# Redesigning an antibody Fv against an archaeal HTH protein

The target is an HTH cro/C1-type domain-containing protein from Archaea: MSASNSEDATTLIRRSLERELGLLEMKKRLTQEQIKEFERQYGMDSTEFIKRFEAGKLGDSQDCFEWWGLLRGLGAIEKEIKKARAVLFS

The starting Fv, with each chain numbered sequentially: VH: EVQLQQSGGELAKPGASVKMSCKSSGYDFTSFFLHWAKQAAGAGLEWIGYINASKGYTAYNAAFKGKATLAADKSSSTAYMAAAALTSEDSAVYYCARLDLLDENYWGQGTTLTVSS VL: DVLMTQAPLTLPVSLGDQASISCRSSQALVNSRGIDVLEWYLQKPGQSPALLIYKASERASGVPDRFSGSGSGTDFTLKISRVEAEDLGVYYCFQDFYDPATFGGGTKLEIK

Folding the sequences together gives this model.
Amino acid sequence: MSASNSEDATTLIRRSLERELGLLEMKKRLTQEQIKEFERQYGMDSTEFIKRFEAGKLGDSQDCFEWWGLLRGLGAIEKEIKKARAVLFS
Amino acid sequence: EVQLQQSGGELAKPGASVKMSCKSSGYDFTSFFLHWAKQAAGAGLEWIGYINASKGYTAYNAAFKGKATLAADKSSSTAYMAAAALTSEDSAVYYCARLDLLDENYWGQGTTLTVSS
Amino acid sequence: DVLMTQAPLTLPVSLGDQASISCRSSQALVNSRGIDVLEWYLQKPGQSPALLIYKASERASGVPDRFSGSGSGTDFTLKISRVEAEDLGVYYCFQDFYDPATFGGGTKLEIK
């Protein structure tokens, strides 16, 4: 396999990761906007929500589980972004 | 106990500015949104805007953009509303409130602003 | 902006009567989870507003069970099954589902 073919494959992989990173950052922004809407409606930031949720001070409403799930999902998205960036700059 | 203590009544001349305060106690000021509302004599409540000091979030009713400015001081747990270019139409009671969807609602006692005609 | 229209503007009653107050929003207040983001407040003479109902039908802590909220989407109702003197004042509906938040025009509950 020539060095040109290896460079072509590396370039393809890099461009695919760049597209994936762009999609992950869009998903991050959308998730953040959903979290902001819960914060606005409930009048508190997510740090306070987590304290109450983990202490069992909130009911088992569908909103509480969705808000908590969005916060966990944001953490997972941020980890995926970090991995993609690490590969792109290695 | 959650308390919102508002500053005392204000007398102002037309064209002046005023800054009123809302001091929070009994909770973490930075973790909650604080709302402001206006009630002119004999009128209903009119929402002005909100502020959250932690993330710098603000939003305003379009009718109050350019009229009202919301600010917060984390170190004193105090929110402020300033109003500029005052007219007699700005005469009202102004409330601060901590509002949420979880049955936790707290209102200040109101600050009366009187703008001489 | 979401227009909140209350009716009636003034509601004269005798003590012990049932009272009914309507609130209509210009846009639906139900979120994607089926929760109506609508509140009712009572402002008694000389006092700050106090929460009565949140999520359209949930009574706030300490609110007597003679108060009930109902409705969904754009049409909401507050009922008082048996009016007492302490219930007199101005009732407001309020939405904070859309920016900007908006109040209804108010309904004054008063003695005939």

All structures and binding effects here are computed rather than measured, so they may be mistaken.

## Round 1: heavy-chain F33->N + D100->T + light-chain D99->E

Together, these substitutions are predicted to stabilize the complex, and the variant becomes the current lead. In CDR-H1, N33 keeps the backbone hydrogen bond to target G43 but gives up the ring's contacts with target E39, R40 and M44. In CDR-H3, T100 rests against target Y42 as the aspartate did. In CDR-L3, E99 loses the salt bridge to target R40, while nearby light-chain F97 gains contact with target Q41.

With so much contact lost, the gain has no obvious source. Removing a charge beside target Y42 may help, but that change is not tested alone.

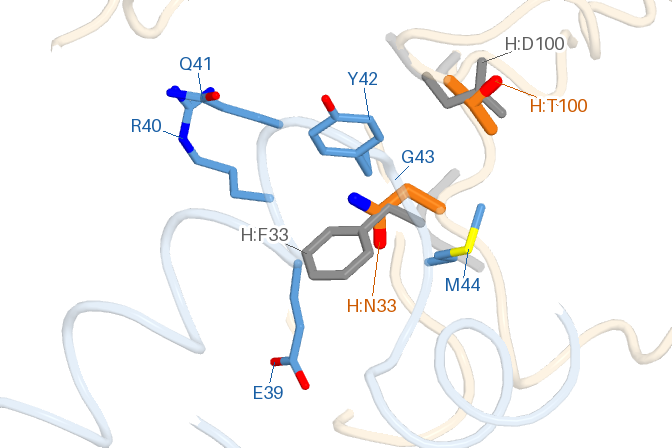
Heavy-chain F33->N and D100->T, with old side chains in gray, new ones in orange and target residues E39 to M44 in blue. The close-ups each come from a single predicted structure, whose polar contacts are dashed; the text follows the consensus of the predictions, so the two can differ.

## Round 2: heavy-chain N33->K + L102->E + light-chain I35->R

Predicted affinity decreases sharply, so the lead stands. In that lead, heavy-chain N33 meets target G43, heavy-chain L102 lies against target Y42, and light-chain I35 touches target D63. The variant cannot be placed reliably on the target, leaving its contacts unknown. Three new charges at contact positions may be too costly to pull out of water.

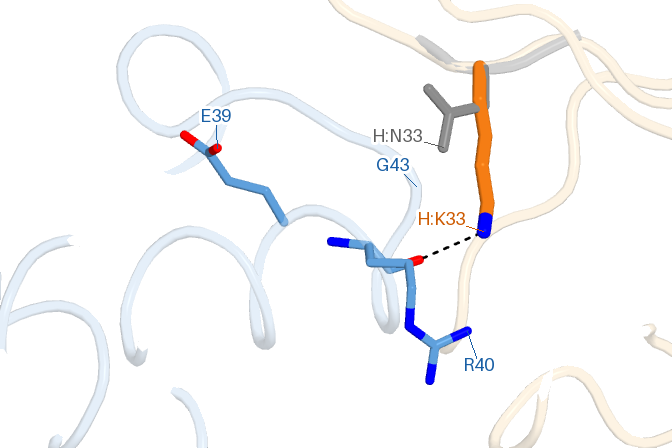
Heavy-chain N33->K beside target E39, R40 and G43.

## Round 3: heavy-chain F32->P + L99->T

This pair brings a large predicted loss and is dropped. F32 in CDR-H1 normally covers target M44 and E48, while L99 in CDR-H3 only grazes target Y42 and G43. No dependable complex emerges for the variant. Proline removes the aromatic surface and could distort the loop, though the threonine may also contribute.

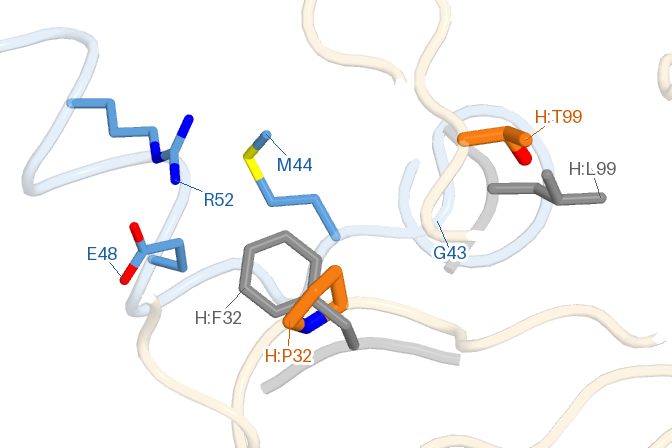
Heavy-chain F32->P and L99->T with target G43, M44, E48 and R52.

## Round 4: light-chain S32->F

The variant is expected to be a much weaker binder and is set aside. S32 in CDR-L1 has no lasting contact with the target, and the binding arrangement with phenylalanine is uncertain, so contacts cannot explain the result. Perhaps the bulky ring disturbs the loop that presents light-chain N31 and R33 to target D63.

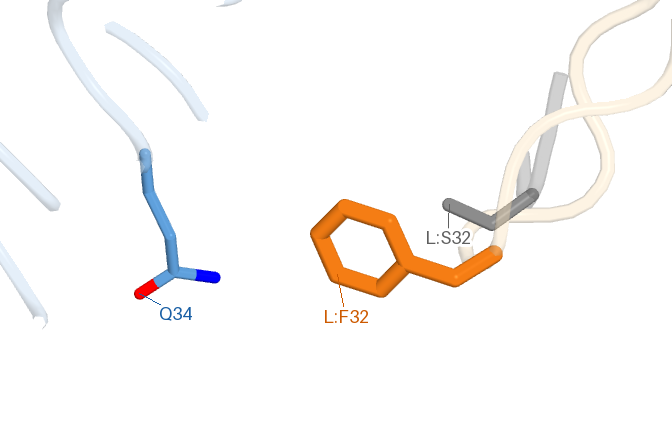
Light-chain S32->F shown with target Q34.

## Round 5: heavy-chain S31->A + L99->Y + L101->V

The combination underperforms the lead by a wide margin in silico and is not kept. In the lead, heavy-chain S31 forms a backbone hydrogen bond with target D45 and touches target E48. In CDR-H3, L101 leans on target Y42, which L99 just brushes. The variant's geometry is too uncertain to read, but enlarging one leucine while shortening the other could spoil the loop's fit around that tyrosine.

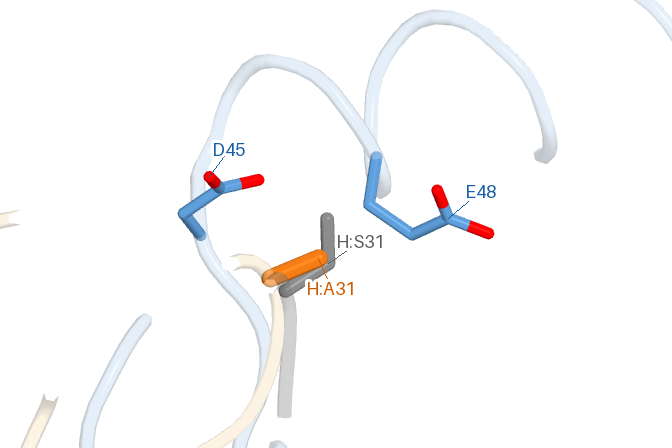
Heavy-chain S31->A near target D45 and E48.

## Round 6: heavy-chain L102->T

Predicted affinity is essentially unchanged, and the lead keeps its leucine. L102 in CDR-H3 sits against target Y42, whereas the smaller threonine only skims target Y42, M44 and L58. Close hydrophobic contact from this position therefore seems dispensable.

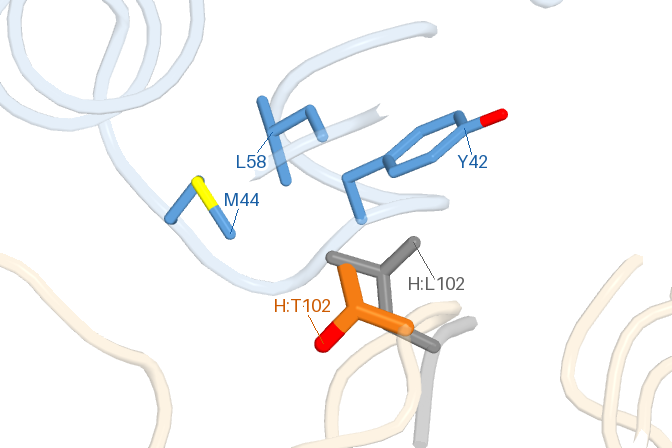
Heavy-chain L102->T with target Y42, M44 and L58.

## Round 7: heavy-chain F32->N + E104->Y + light-chain R33->Y

These changes are predicted to destabilize the complex severely, and none is retained. They remove the heavy-chain F32 ring from target M44 and E48, along with the charges behind two salt bridges: heavy-chain E104 to target R52, and light-chain R33 to target D63. Any of these losses could matter, and there is no trustworthy structure to show what replaces them.

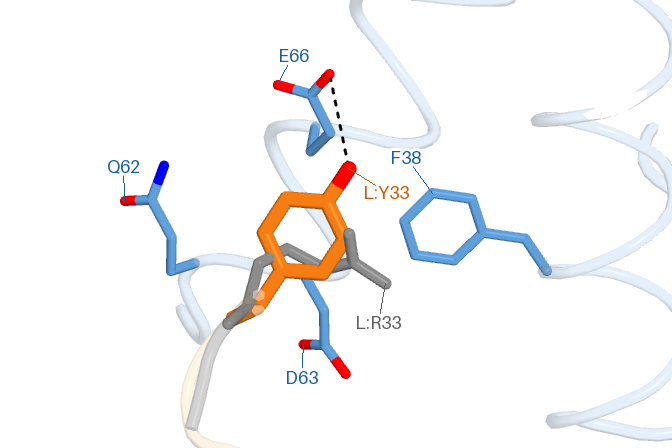
Light-chain R33->Y among target F38, Q62, D63 and E66.

## Round 8: light-chain D96->N

Predicted affinity increases, and N96 joins the current lead. This CDR-L3 residue keeps its backbone hydrogen bond to target R40, while its side chain trades a salt bridge with that arginine for a hydrogen bond. An interfacial salt bridge has to repay the cost of stripping water from its charges. A neutral amide of similar shape may hold the arginine more cheaply.

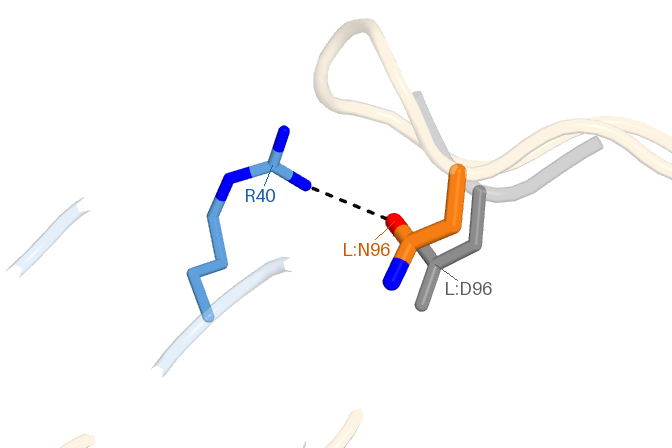
Light-chain D96->N next to target R40.

## Round 9: light-chain N31->R

The variant performs about as well as the lead in silico, so N31 stays. In CDR-L1, the asparagine hydrogen-bonds to target D63. Arginine makes a salt bridge there, reaches target F38 and hydrogen-bonds to target Q41. Light-chain F97 also gains a backbone hydrogen bond to target Q41, while light-chain K55 loses touch with target Y42. The cost of ordering and burying a long charged side chain may cancel the extra contacts.

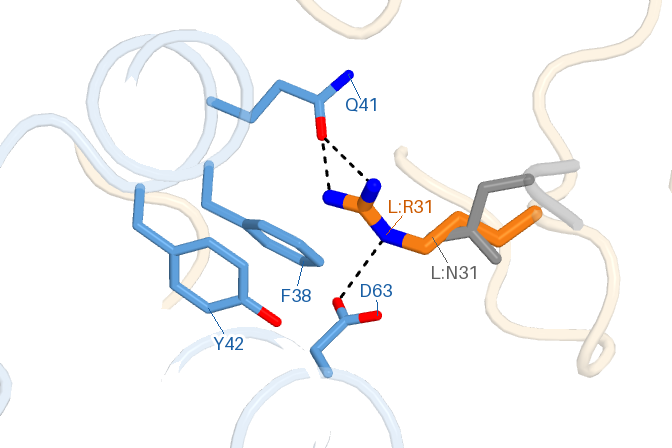
Light-chain N31->R with target F38, Q41, Y42 and D63.

## Round 10: heavy-chain L101->R + light-chain R33->Y

The result is a predicted loss, and the lead is unchanged. Heavy-chain R101 preserves contact with target Y42 and adds a hydrogen bond to target Q41 and a salt bridge to target D63. Light-chain Y33 stays against target Q62, D63 and E66, but lacks the arginine's salt bridge and its contact with target F38.

Elsewhere, light-chain N96 loses its hydrogen bonds to target R40, which pairs with light-chain E99, and light-chain K55 leaves target Y42. Supplying the positive charge from another loop apparently does not make up for these rearrangements.

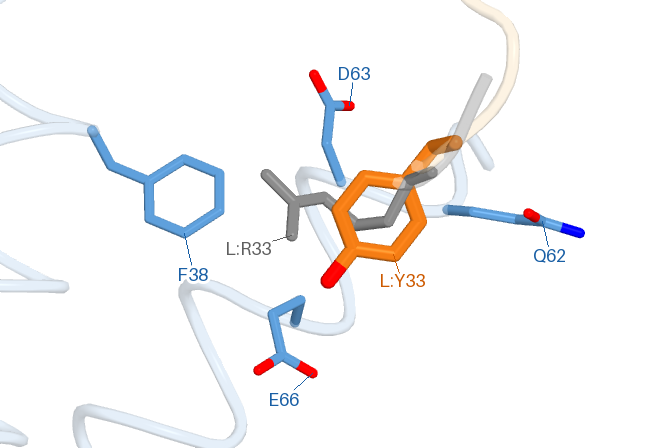
Light-chain R33->Y beside target F38, Q62, D63 and E66.

## Round 11: light-chain I35->T

This design is expected to be a stronger binder and takes over as the current lead. Isoleucine in CDR-L1 offers target D63 only a hydrocarbon surface. Threonine keeps the branched shape and adds a hydroxyl that hydrogen-bonds to the aspartate, which probably suits this acidic patch better.

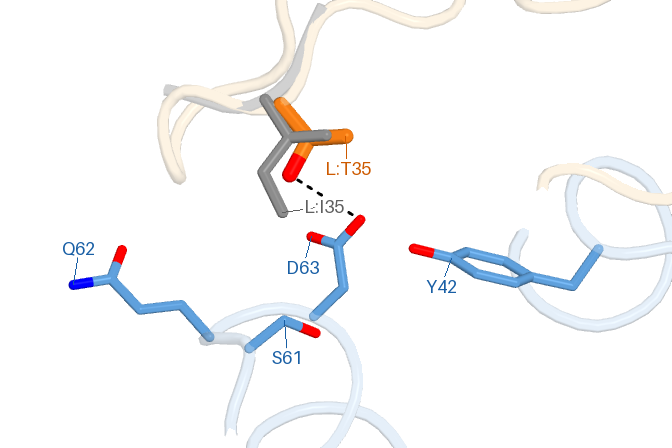
Light-chain I35->T with target Y42, S61, Q62 and D63.

## Round 12: light-chain N31->T + F97->L

Predicted affinity decreases, and both substitutions are discarded. In CDR-L1, T31 loses the asparagine's hydrogen bond to target D63, and T35 loses its bond to the same residue. In CDR-L3, L97 keeps the backbone bond to target R40 but not the ring's contact with target Q41. Light-chain K55 also parts from target Y42. New contacts from heavy-chain L101 to target Q41 and from light-chain E99 to target R40 seem insufficient compensation.

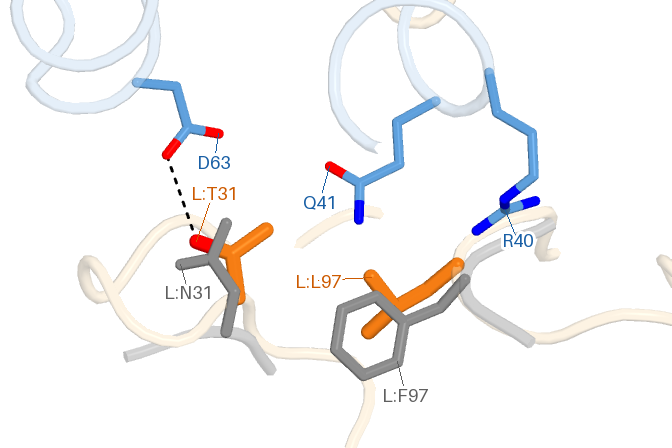
Light-chain N31->T and F97->L with target R40, Q41 and D63.

## Round 13: heavy-chain L99->T + L101->T + light-chain R33->T

A large predicted loss leaves the lead in place. The CDR-H3 threonines make much the same contacts as the leucines around target Y42. Light-chain T33 still touches target E66, but no longer reaches target F38 or Q62, and the salt bridge to target D63 becomes a hydrogen bond. Heavy-chain D28 also comes near the like-charged target E48, while light-chain K55 gains a hydrogen bond to target S61.

Losing the arginine is a plausible cause, consistent with rounds 7 and 10. However, heavy-chain L99->T also appears in the steep loss of round 3.

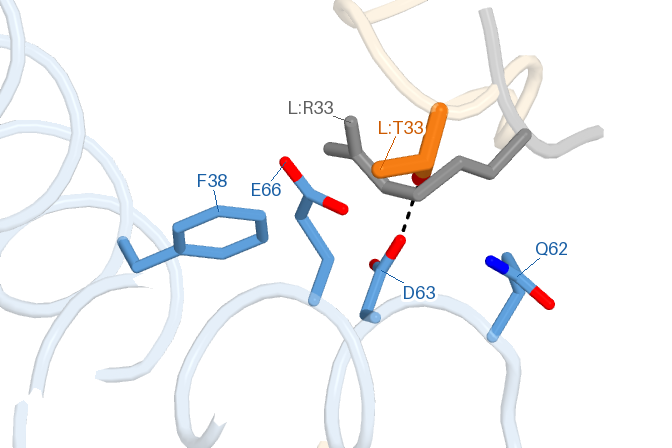
Light-chain R33->T near target F38, Q62, D63 and E66.

## Round 14: heavy-chain N33->F + A53->P

The pair outperforms the current lead in silico and is carried forward. Restoring F33 in CDR-H1 recovers contact with target E39 and R40 and keeps the backbone bond to target G43. Like the alanine, P53 in CDR-H2 makes no persistent target contact. Its neighbors, however, now engage target D45: heavy-chain S54 by a hydrogen bond and heavy-chain K55 by a salt bridge. Heavy-chain S31 adds a hydrogen bond to target E48, while heavy-chain T100 slips away from target Y42.

Proline may steady its loop while the ring supplies surface contact, but their contributions cannot be separated.

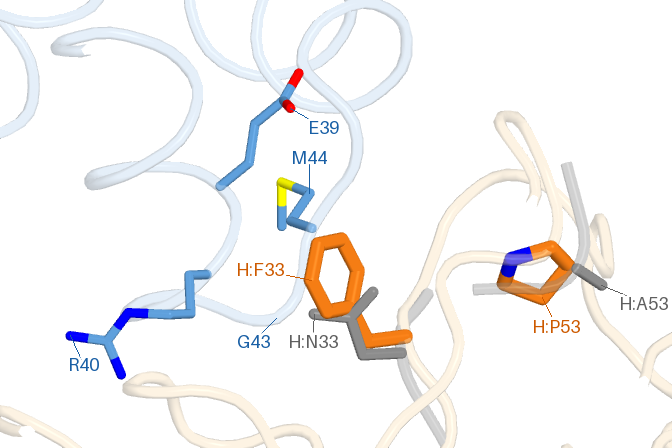
Heavy-chain N33->F and A53->P with target E39, R40, G43 and M44.

## Round 15: heavy-chain E104->D

Predicted affinity holds roughly steady, and the lead retains E104. The shorter acid in CDR-H3 still forms a salt bridge with target R52, suggesting that either length serves. Added contacts from heavy-chain F32 to target R52 and heavy-chain T100 to target Y42 bring no clear benefit.

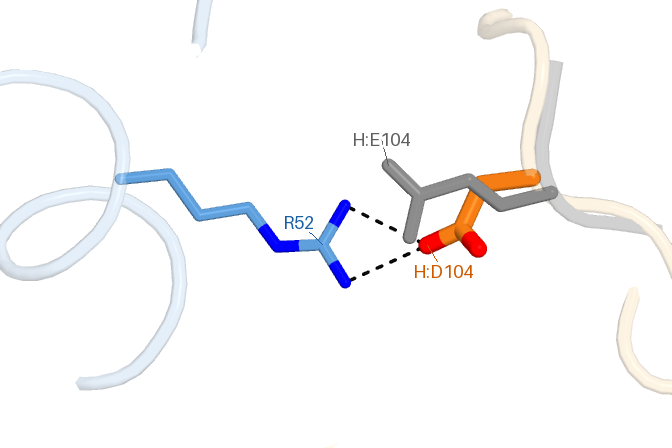
Heavy-chain E104->D beside target R52.

## The final design

The best design overall comes from round 14 and is expected to be a much stronger binder than the start. It carries heavy-chain A53->P + D100->T and light-chain I35->T + D96->N + D99->E.

Its sequence is: VH: EVQLQQSGGELAKPGASVKMSCKSSGYDFTSFFLHWAKQAAGAGLEWIGYINPSKGYTAYNAAFKGKATLAADKSSSTAYMAAAALTSEDSAVYYCARLTLLDENYWGQGTTLTVSS VL: DVLMTQAPLTLPVSLGDQASISCRSSQALVNSRGTDVLEWYLQKPGQSPALLIYKASERASGVPDRFSGSGSGTDFTLKISRVEAEDLGVYYCFQNFYEPATFGGGTKLEIK

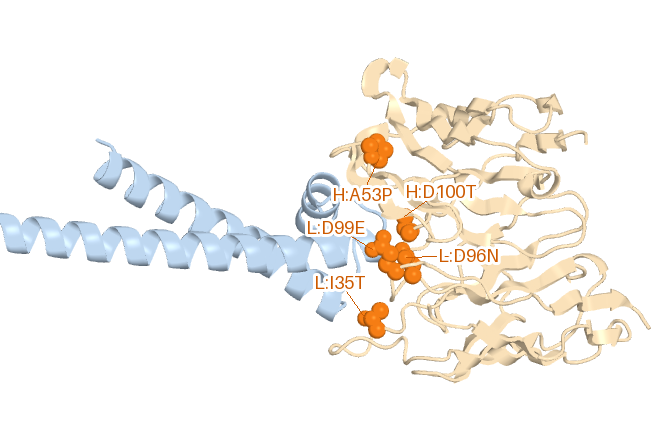
The final complex, with the target in pale blue, the binder in pale orange and side chains that differ from the start as orange spheres.

## What this target wants from a binder

On the heavy chain, the predictions favor aromatic rings at 32 and 33, lying across target E39, R40, M44 and E48, with CDR-H1 backbone bonds to target G43 and D45. F33 is favored together with P53, a combination in which heavy-chain S54 and K55 reach target D45. Heavy-chain leucines at 101 and 102 cover target Y42, though 102 tolerates threonine. Either acid at heavy-chain 104 pairs with target R52.

On the light chain, the clearest predicted gains come from neutral hydrogen-bonding groups: asparagine at 96 for target R40 and threonine at 35 for target D63. Light-chain N31 and R33 complete the network around that aspartate, and light-chain F97 lays a ring against target Q41.

The predictions argue against a bulky ring at light-chain 32 and against adding several interface charges at once. Replacing light-chain R33 or heavy-chain F32, L99 or L101 also looks risky, although that evidence comes only from combined substitutions.